# Side-chain swaps in a nanobody against a bacterial cysteine-rich CPCC domain-containing protein

Target sequence: MADPDWYSPADARPRLQCPCCDYVTLPERGRYLICPVCFWEDEGLDLDTPDEVSTANHCLTLRQARYNFQLFGACETDMMVHVLPVDEREQFRCRPRRLPKRQD

Starting nanobody (the binder): EVQLVESGGGVVQPGGSLRLSCAASGFTFIILYMYWYRQAAGIERELIASISRDGTAYYVDSVKGRFTISRDNSENTMYLQMNSLRAEDTGLYYCAAVVQDRYGDLRKYWGQGTLVTVSS

Computed backbone of the complex, before any changes:
Amino acid sequence: MADPDWYSPADARPRLQCPCCDYVTLPERGRYLICPVCFWEDEGLDLDTPDEVSTANHCLTLRQARYNFQLFGACETDMMVHVLPVDEREQFRCRPRRLPKRQD
Amino acid sequence: EVQLVESGGGVVQPGGSLRLSCAASGFTFIILYMYWYRQAAGIERELIASISRDGTAYYVDSVKGRFTISRDNSENTMYLQMNSLRAEDTGLYYCAAVVQDRYGDLRKYWGQGTLVTVSS
């Protein structure tokens, strides 16, 4: 295991990557758990469907939410006050990914 | 399992006041954030106020100065005092909470909603 995909905080459970912010925060995918870094509620969408509407996240798409995270540090503006401070994000590993190109 | 129950909705004249409550029960974990959302007919649910565990409150502009959110952590209850009510405040008001379990995992729970009608 040369490059682990998760960061092990005080509880030693392995974690999986959040599809919105790319931080390795989620103990399980697709169970409506909230990522503490960006506050995305994970219903199981991922980068293979970046334009699918997420009802759990007020009808945002991952494309929109990933852009929002880059711009102001949360999946949507209403969650900016709830996300972990930037210095506390360091407890989680981040593995940046790129969205597939949108086709016309 | 966490359960949220709203109460306090009703019919009120413009300029009137209502106080909503949201009681949380069945917990073995910490409630970090609590929220009030509202949904007018034909519109998506919108966040109107939130409150963190330490009592820090946030409001959207349309309710600032008229609504006050508060919480009692010992009773796991949140309140929304709504003053100077307007017809556009009519809607179904939902409580929501972000809960941290003993493993540190976050999950959001929703109440069923309480109806507020502002009409003359």

Numbering runs sequentially along each chain, without an antibody scheme. All structures and outcomes here are computed from models of the interface, not measured.

The target site has a hydrophobic patch, Ile34, Pro36 and Phe39, covered by Val98 and Leu106 of the binder's CDR3 loop. From the same loop, Asp105 forms salt bridges with target Arg13 and Arg15. Binder Tyr33 and Tyr35, in CDR1, gather around target His82, while binder Leu47 and Tyr58 rest against target Asp78 and Val81, respectively.

Each trial modifies the template, the best design so far.

## Trial 1: Tyr103→Lys and Lys108→Asn

These swaps come out behind the starting template in the prediction. Binder Tyr103 originally grazes target Asp11, Arg13 and Arg15, and binder Lys108 grazes target Ile34, Glu41 and His58. The variant cannot be placed reliably, so repulsion between the new lysine and the arginines is only a possibility.

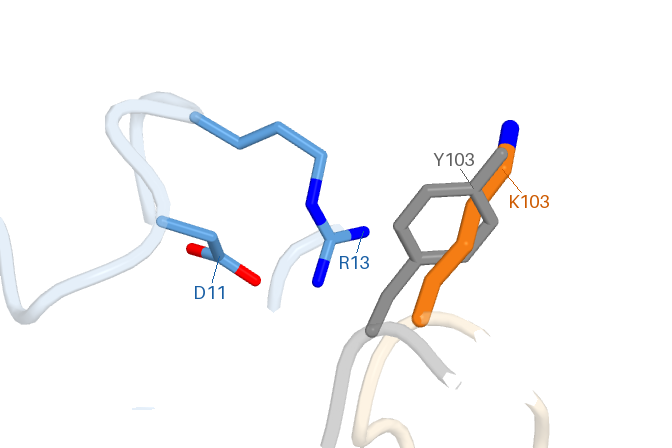
Tyr103→Lys is overlaid on the template's pose near target Asp11 and Arg13, with the old side chain gray, the new one orange and target residues blue. Each close-up shows one of several predicted models, with close polar atoms joined by dashes; only those that persist from model to model count as bonds in the text.

## Trial 2: Tyr35→Thr and Leu106→Met

The prediction puts this pair behind. In the template, binder Tyr35 hydrogen-bonds to target His82, and binder Leu106 sits on the hydrophobic patch, pairing backbones with target Ile34. Threonine may be too short and methionine too flexible, though no dependable pose shows this.

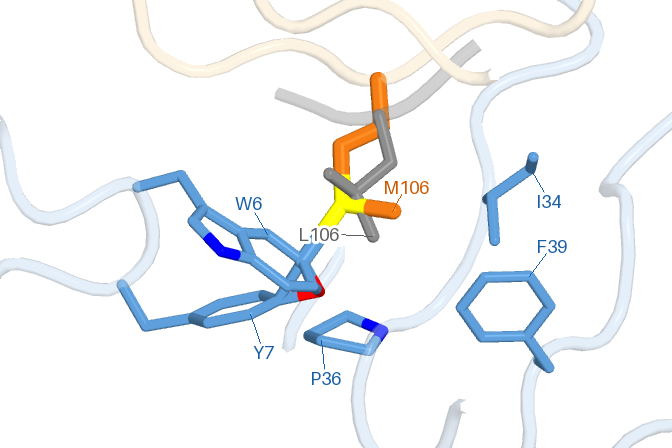
Leu106→Met is shown with target Ile34, Pro36 and Phe39.

## Trial 3: Tyr103→Thr and Asp105→Phe

This variant comes out behind, with its placement uncertain. Binder Tyr103 has little contact to lose, but phenylalanine cannot reproduce the salt bridges from binder Asp105 to target Arg13 and Arg15. Lost charge pairing is a plausible cost.

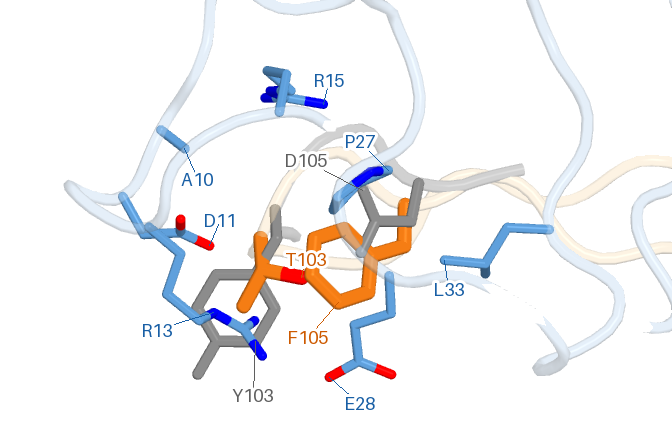
Asp105→Phe and Tyr103→Thr appear beside target Asp11, Arg13, Arg15 and Pro27.

## Trial 4: Tyr35→Trp and Arg107→His

Together these swaps fall behind the template. Binder Tyr35 lies against target His82, and binder Arg107 donates a hydrogen bond to the backbone of target Arg31. The new contacts are unresolved, but tryptophan could crowd the first site and histidine could fall short of the second.

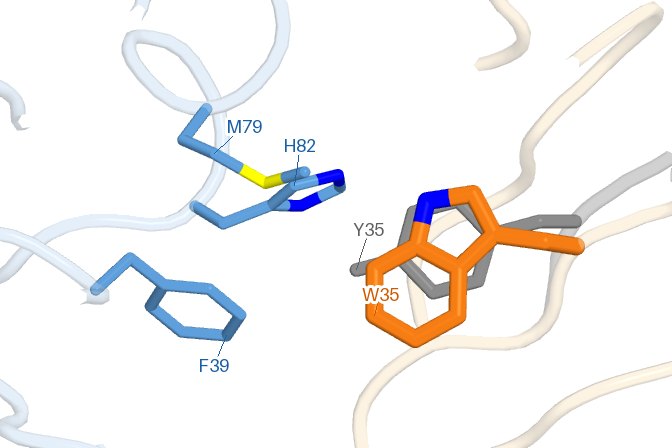
Tyr35→Trp is drawn with target Phe39, Met79 and His82.

## Trial 5: Arg107→Tyr and Lys108→Arg

The pair comes out behind in the prediction, without a trustworthy pose. Binder position 108 stays positive near target Glu41, while position 107 gives up the arginine that bonds to the backbone of target Arg31. This trial alone cannot separate their effects.

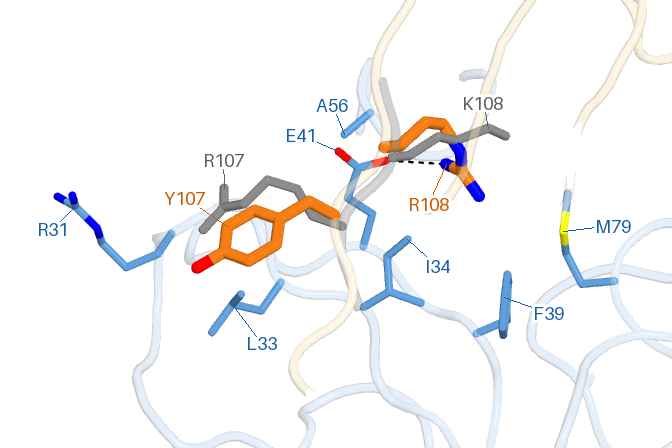
Arg107→Tyr and Lys108→Arg are shown with target Arg31, Leu33, Ile34 and Glu41.

## Trial 6: Tyr103→Gln and Leu106→Tyr

This combination lands behind the template. Binder Tyr103 only brushes the target, whereas Leu106 nestles against target Ile34, Pro36 and Phe39. A larger, hydroxyl-tipped ring may fit that patch poorly, although the variant's own contacts are uncertain.

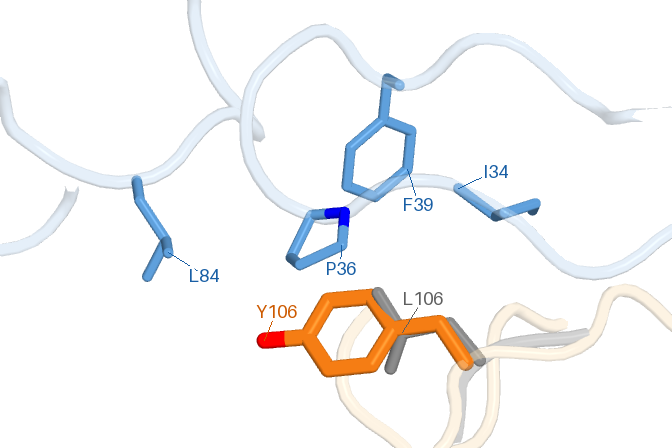
Leu106→Tyr appears with target Ile34, Pro36, Phe39 and Leu84.

## Trial 7: Arg102→Pro and Lys108→Arg

These swaps come out ahead in the prediction, and both enter the template. Where lysine made only glancing contact, binder Arg108 lies against target Ile34 and forms a salt bridge with target Glu41. Arginine's longer reach and broad charged tip probably help.

Binder position 102 has no consistent target contact before or after, but proline may stiffen the loop, so neither swap earns sole credit. Lys108→Arg also appeared in trial 5, which shows how much the accompanying swap matters.

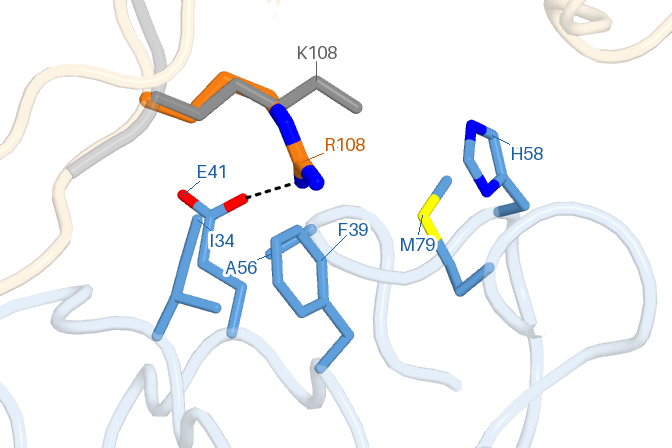
Lys108→Arg is drawn with target Ile34, Phe39, Glu41 and His58.

## Trial 8: Tyr58→Arg and Leu106→Tyr

The variant comes out far behind the new template and has no reliable placement. In the template, binder Tyr58, in CDR2, hydrogen-bonds to target Asp78 and touches target Val81, while binder Leu106 contacts target Trp6 as well as the patch. Tyrosine at 106 may again be too bulky, but losing the ring at 58 could also matter.

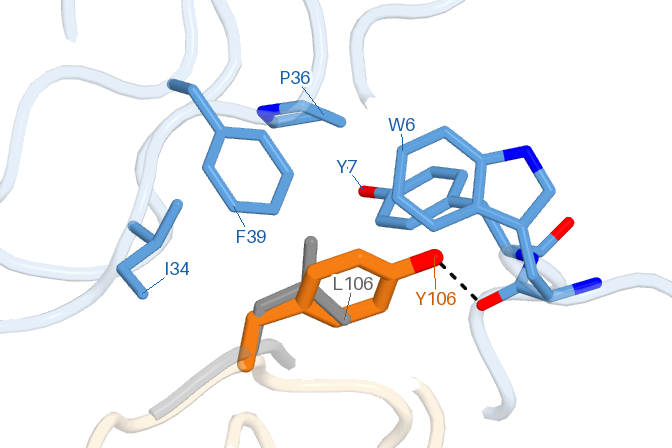
Leu106→Tyr is shown among target Trp6, Ile34, Pro36 and Phe39.

## Trial 9: Ser50→Thr and Val98→Met

The prediction places these swaps far behind. Binder Ser50 hydrogen-bonds to target His82, and binder Val98 fits against target Ile34 and Phe39. Both replacements keep the general chemistry but add volume, suggesting limited room at one or both sites. The pose is too uncertain to confirm this.

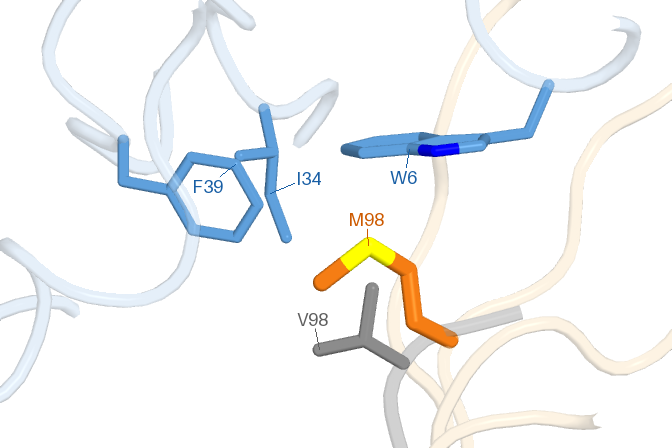
Val98→Met appears beside target Trp6, Ile34 and Phe39.

## Trial 10: Asp105→Gly and Arg107→Phe

This pair comes out behind. Binder Gly105 loses the salt bridge to target Arg13 and merely skims target Pro27 and Leu33, where aspartate packed. Binder Phe107 keeps contact with target Leu33 but loses the hydrogen bond to the backbone of target Arg31. New packing between binder Tyr103 and target Arg13 apparently does not repay these polar losses.

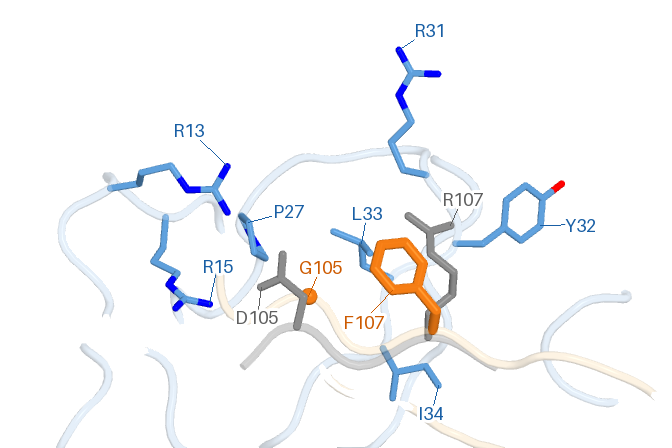
Asp105→Gly and Arg107→Phe are drawn with target Arg13, Pro27, Arg31 and Leu33.

## Trial 11: Asp54→Tyr and Gly104→Asp

The two swaps come out far ahead in the prediction and are carried into the template. Neither old residue held a steady contact, and both new ones engage the target's N-terminal stretch. Binder Tyr54, in CDR2, lies along target Asp3, Pro4 and Asp5, hydrogen-bonding to the Asp3 backbone and, through its own backbone, to Asp5. Binder Ser52 and Arg53 also gain hydrogen bonds to target Asp5.

Binder Asp104 rests against target Tyr7 and Pro9, bonds to that tyrosine through its backbone, and hydrogen-bonds to the backbones of target Ala10 and Asp11. The wider interface seems to outweigh the like charge of Asp11 nearby.

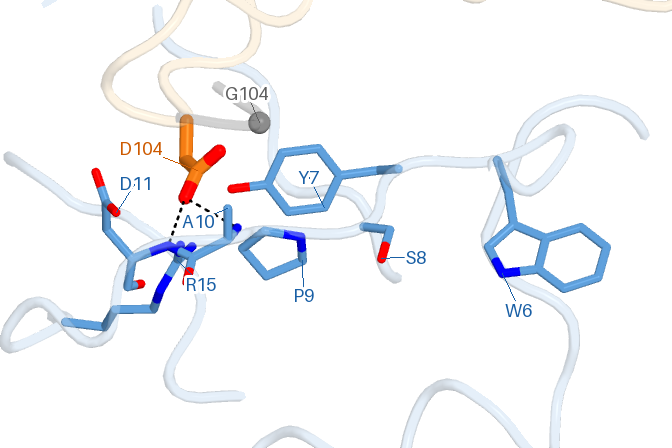
Gly104→Asp is shown with target Tyr7, Pro9, Ala10 and Asp11.

## Trial 12: Tyr33→Asn and Asp104→Leu

This variant drops far behind, with no settled pose. Binder Tyr33 contacts target Phe39 and His82 and bonds to the latter's backbone, a span asparagine probably cannot cover. At binder position 104, leucine's side chain cannot hydrogen-bond to target Ala10 or Asp11.

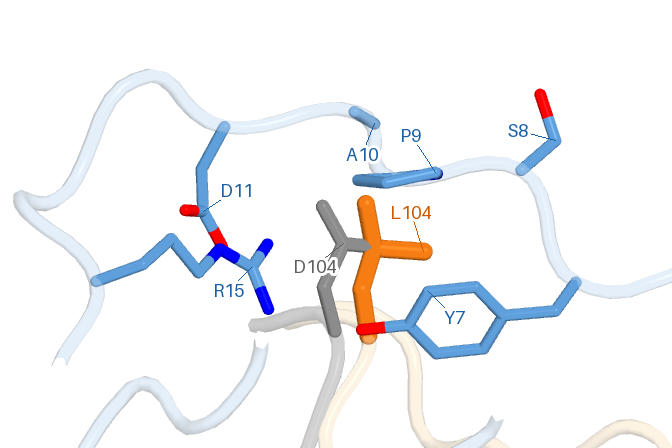
Asp104→Leu appears with target Tyr7, Pro9, Ala10 and Asp11.

## Trial 13: Leu32→Phe and Arg108→Glu

In the prediction, the pair finishes far behind. Binder Leu32, in CDR1, sits against target Trp6 and Tyr7, where phenylalanine may fit less well. Glutamate at binder position 108 would face target Glu41 with a like charge instead of a salt bridge. Both explanations are inferences, since the variant's placement is unreliable.

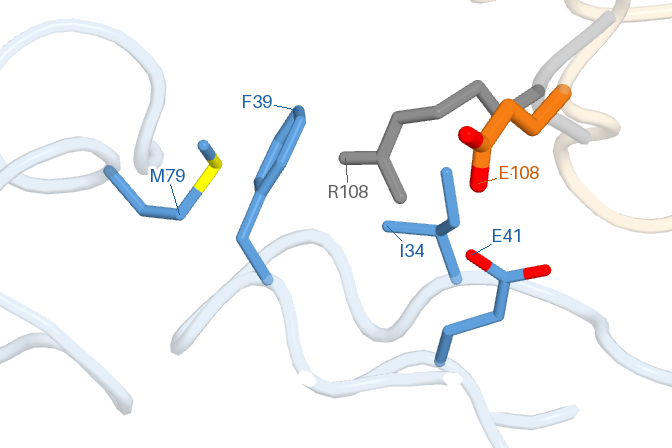
Arg108→Glu is overlaid on the template's pose beside target Ile34, Phe39 and Glu41.

## Trial 14: Gln100→Glu and Asp104→Gly

These swaps come out behind. Binder Glu100 still touches target Tyr7 but loses glutamine's hydrogen bond to the backbone of target Ser8, perhaps because a carboxylate cannot donate one. Binder Gly104 retains only the backbone bond to target Tyr7, giving up aspartate's packing and other hydrogen bonds.

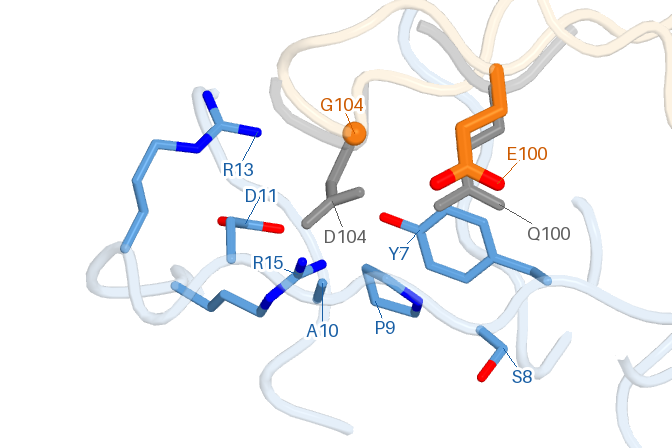
Gln100→Glu and Asp104→Gly are drawn along target Tyr7 through Asp11.

## Trial 15: Leu32→Asn and Tyr54→Phe

The prediction leaves this combination far behind and its pose in doubt. Asparagine puts a polar group where binder Leu32 meets the rings of target Trp6 and Tyr7. Phenylalanine removes the hydroxyl with which binder Tyr54 bonds to the backbone of target Asp3. Either change could be costly.

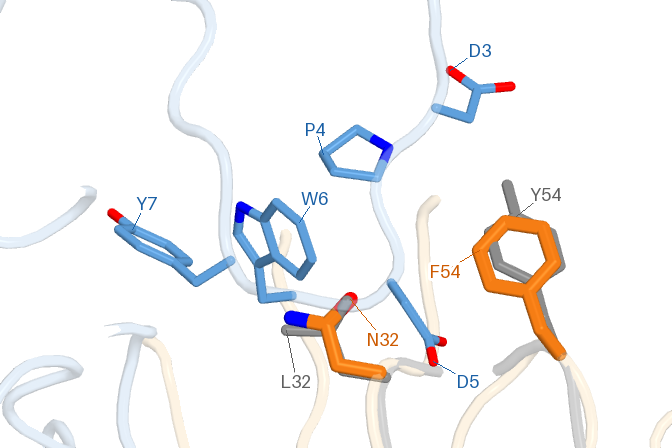
Leu32→Asn and Tyr54→Phe are overlaid on the template's pose along target Asp3 through Tyr7.

## Trial 16: Tyr103→Leu and Asp104→Gly

This pair comes out far behind. Binder Leu103 keeps the backbone hydrogen bond to target Arg13 and adds packing there, but Gly104 again holds only its backbone bond to target Tyr7. Elsewhere, binder Leu32 loses contact with target Trp6, and binder Ser50 and Arg53 lose hydrogen bonds to target His82 and Asp5, respectively. Alongside trial 14, this suggests that Asp104 matters, though neither trial isolates it.

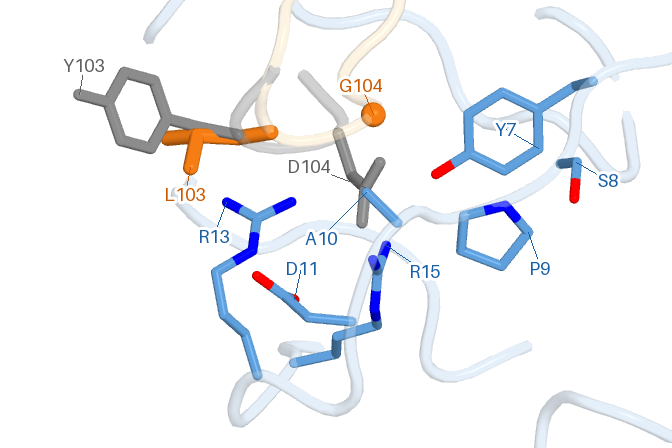
Tyr103→Leu and Asp104→Gly appear with target Tyr7, Pro9, Asp11 and Arg13.

## Trial 17: Tyr33→Lys and Arg107→His

The variant ends far behind the template, and its contacts cannot be established. Lysine lacks the ring that binder Tyr33 sets against target Phe39 and His82. Histidine should ease the like-charge approach of binder Arg107 to target Arg31, but may not reach that residue's backbone.

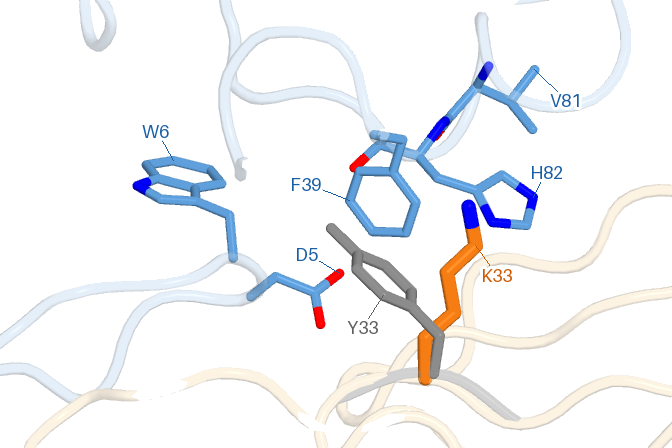
Tyr33→Lys is overlaid on the template's pose near target Trp6, Phe39 and His82.

## Trial 18: Gln100→Leu and Arg107→Phe

These swaps come out far behind in the prediction, with no dependable pose. Binder Gln100 and Arg107 hydrogen-bond to the target backbone at Ser8 and Arg31, while leaning on target Tyr7 and Leu33, respectively. Hydrophobic side chains might preserve the packing but cannot supply those bonds.

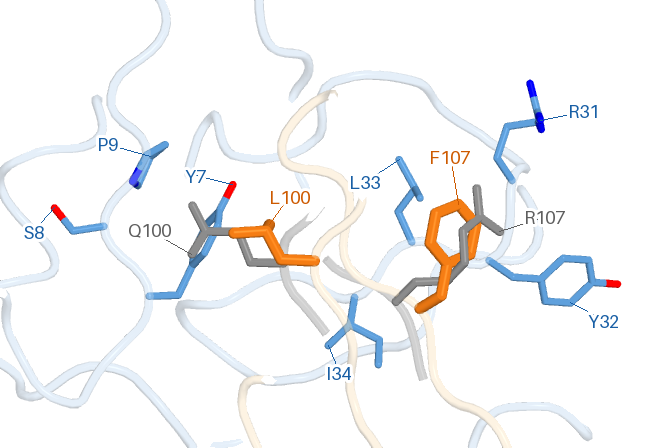
Gln100→Leu and Arg107→Phe are shown with target Tyr7, Ser8, Arg31 and Leu33.

## What this target wants from a binder

The best design is the template from trial 11, carrying Asp54→Tyr, Arg102→Pro, Gly104→Asp and Lys108→Arg. It comes out far ahead of the start, with a confidently predicted interface.

Final sequence: EVQLVESGGGVVQPGGSLRLSCAASGFTFIILYMYWYRQAAGIERELIASISRYGTAYYVDSVKGRFTISRDNSENTMYLQMNSLRAEDTGLYYCAAVVQDPYDDLRRYWGQGTLVTVSS

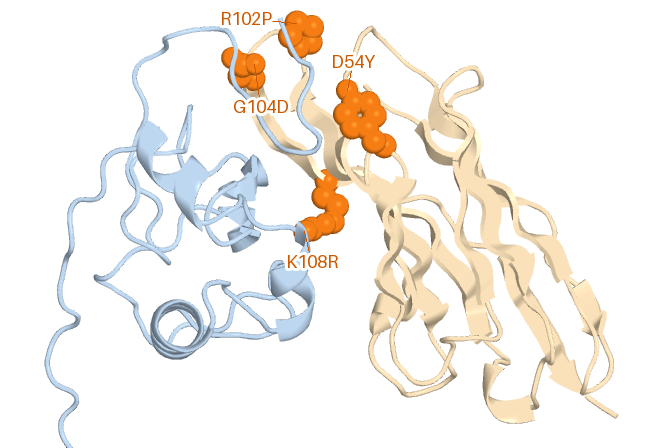
The final complex shows the target in pale blue and the binder in pale orange, with side chains that differ from the start as orange spheres.

The predictions favor compact hydrophobic side chains at binder Val98 and Leu106 over the patch around target Ile34, and at binder Leu32 against target Trp6 and Tyr7. Around target His82, they favor the rings of binder Tyr33 and Tyr35 with a small, polar Ser50.

They also favor matched charges, binder Asp105 with target Arg13 and binder Arg108 with target Glu41, and side chains that both pack and hydrogen-bond to the target backbone: binder Tyr54, Gln100 and Asp104 along the N-terminal stretch, and binder Arg107 at target Arg31.

Because the swaps came in pairs, single-position rules remain inferences. Still, the predictions argue against adding bulk over the hydrophobic patch, removing or reversing a paired charge, and trading a hydrogen-bonding side chain for one that can only pack.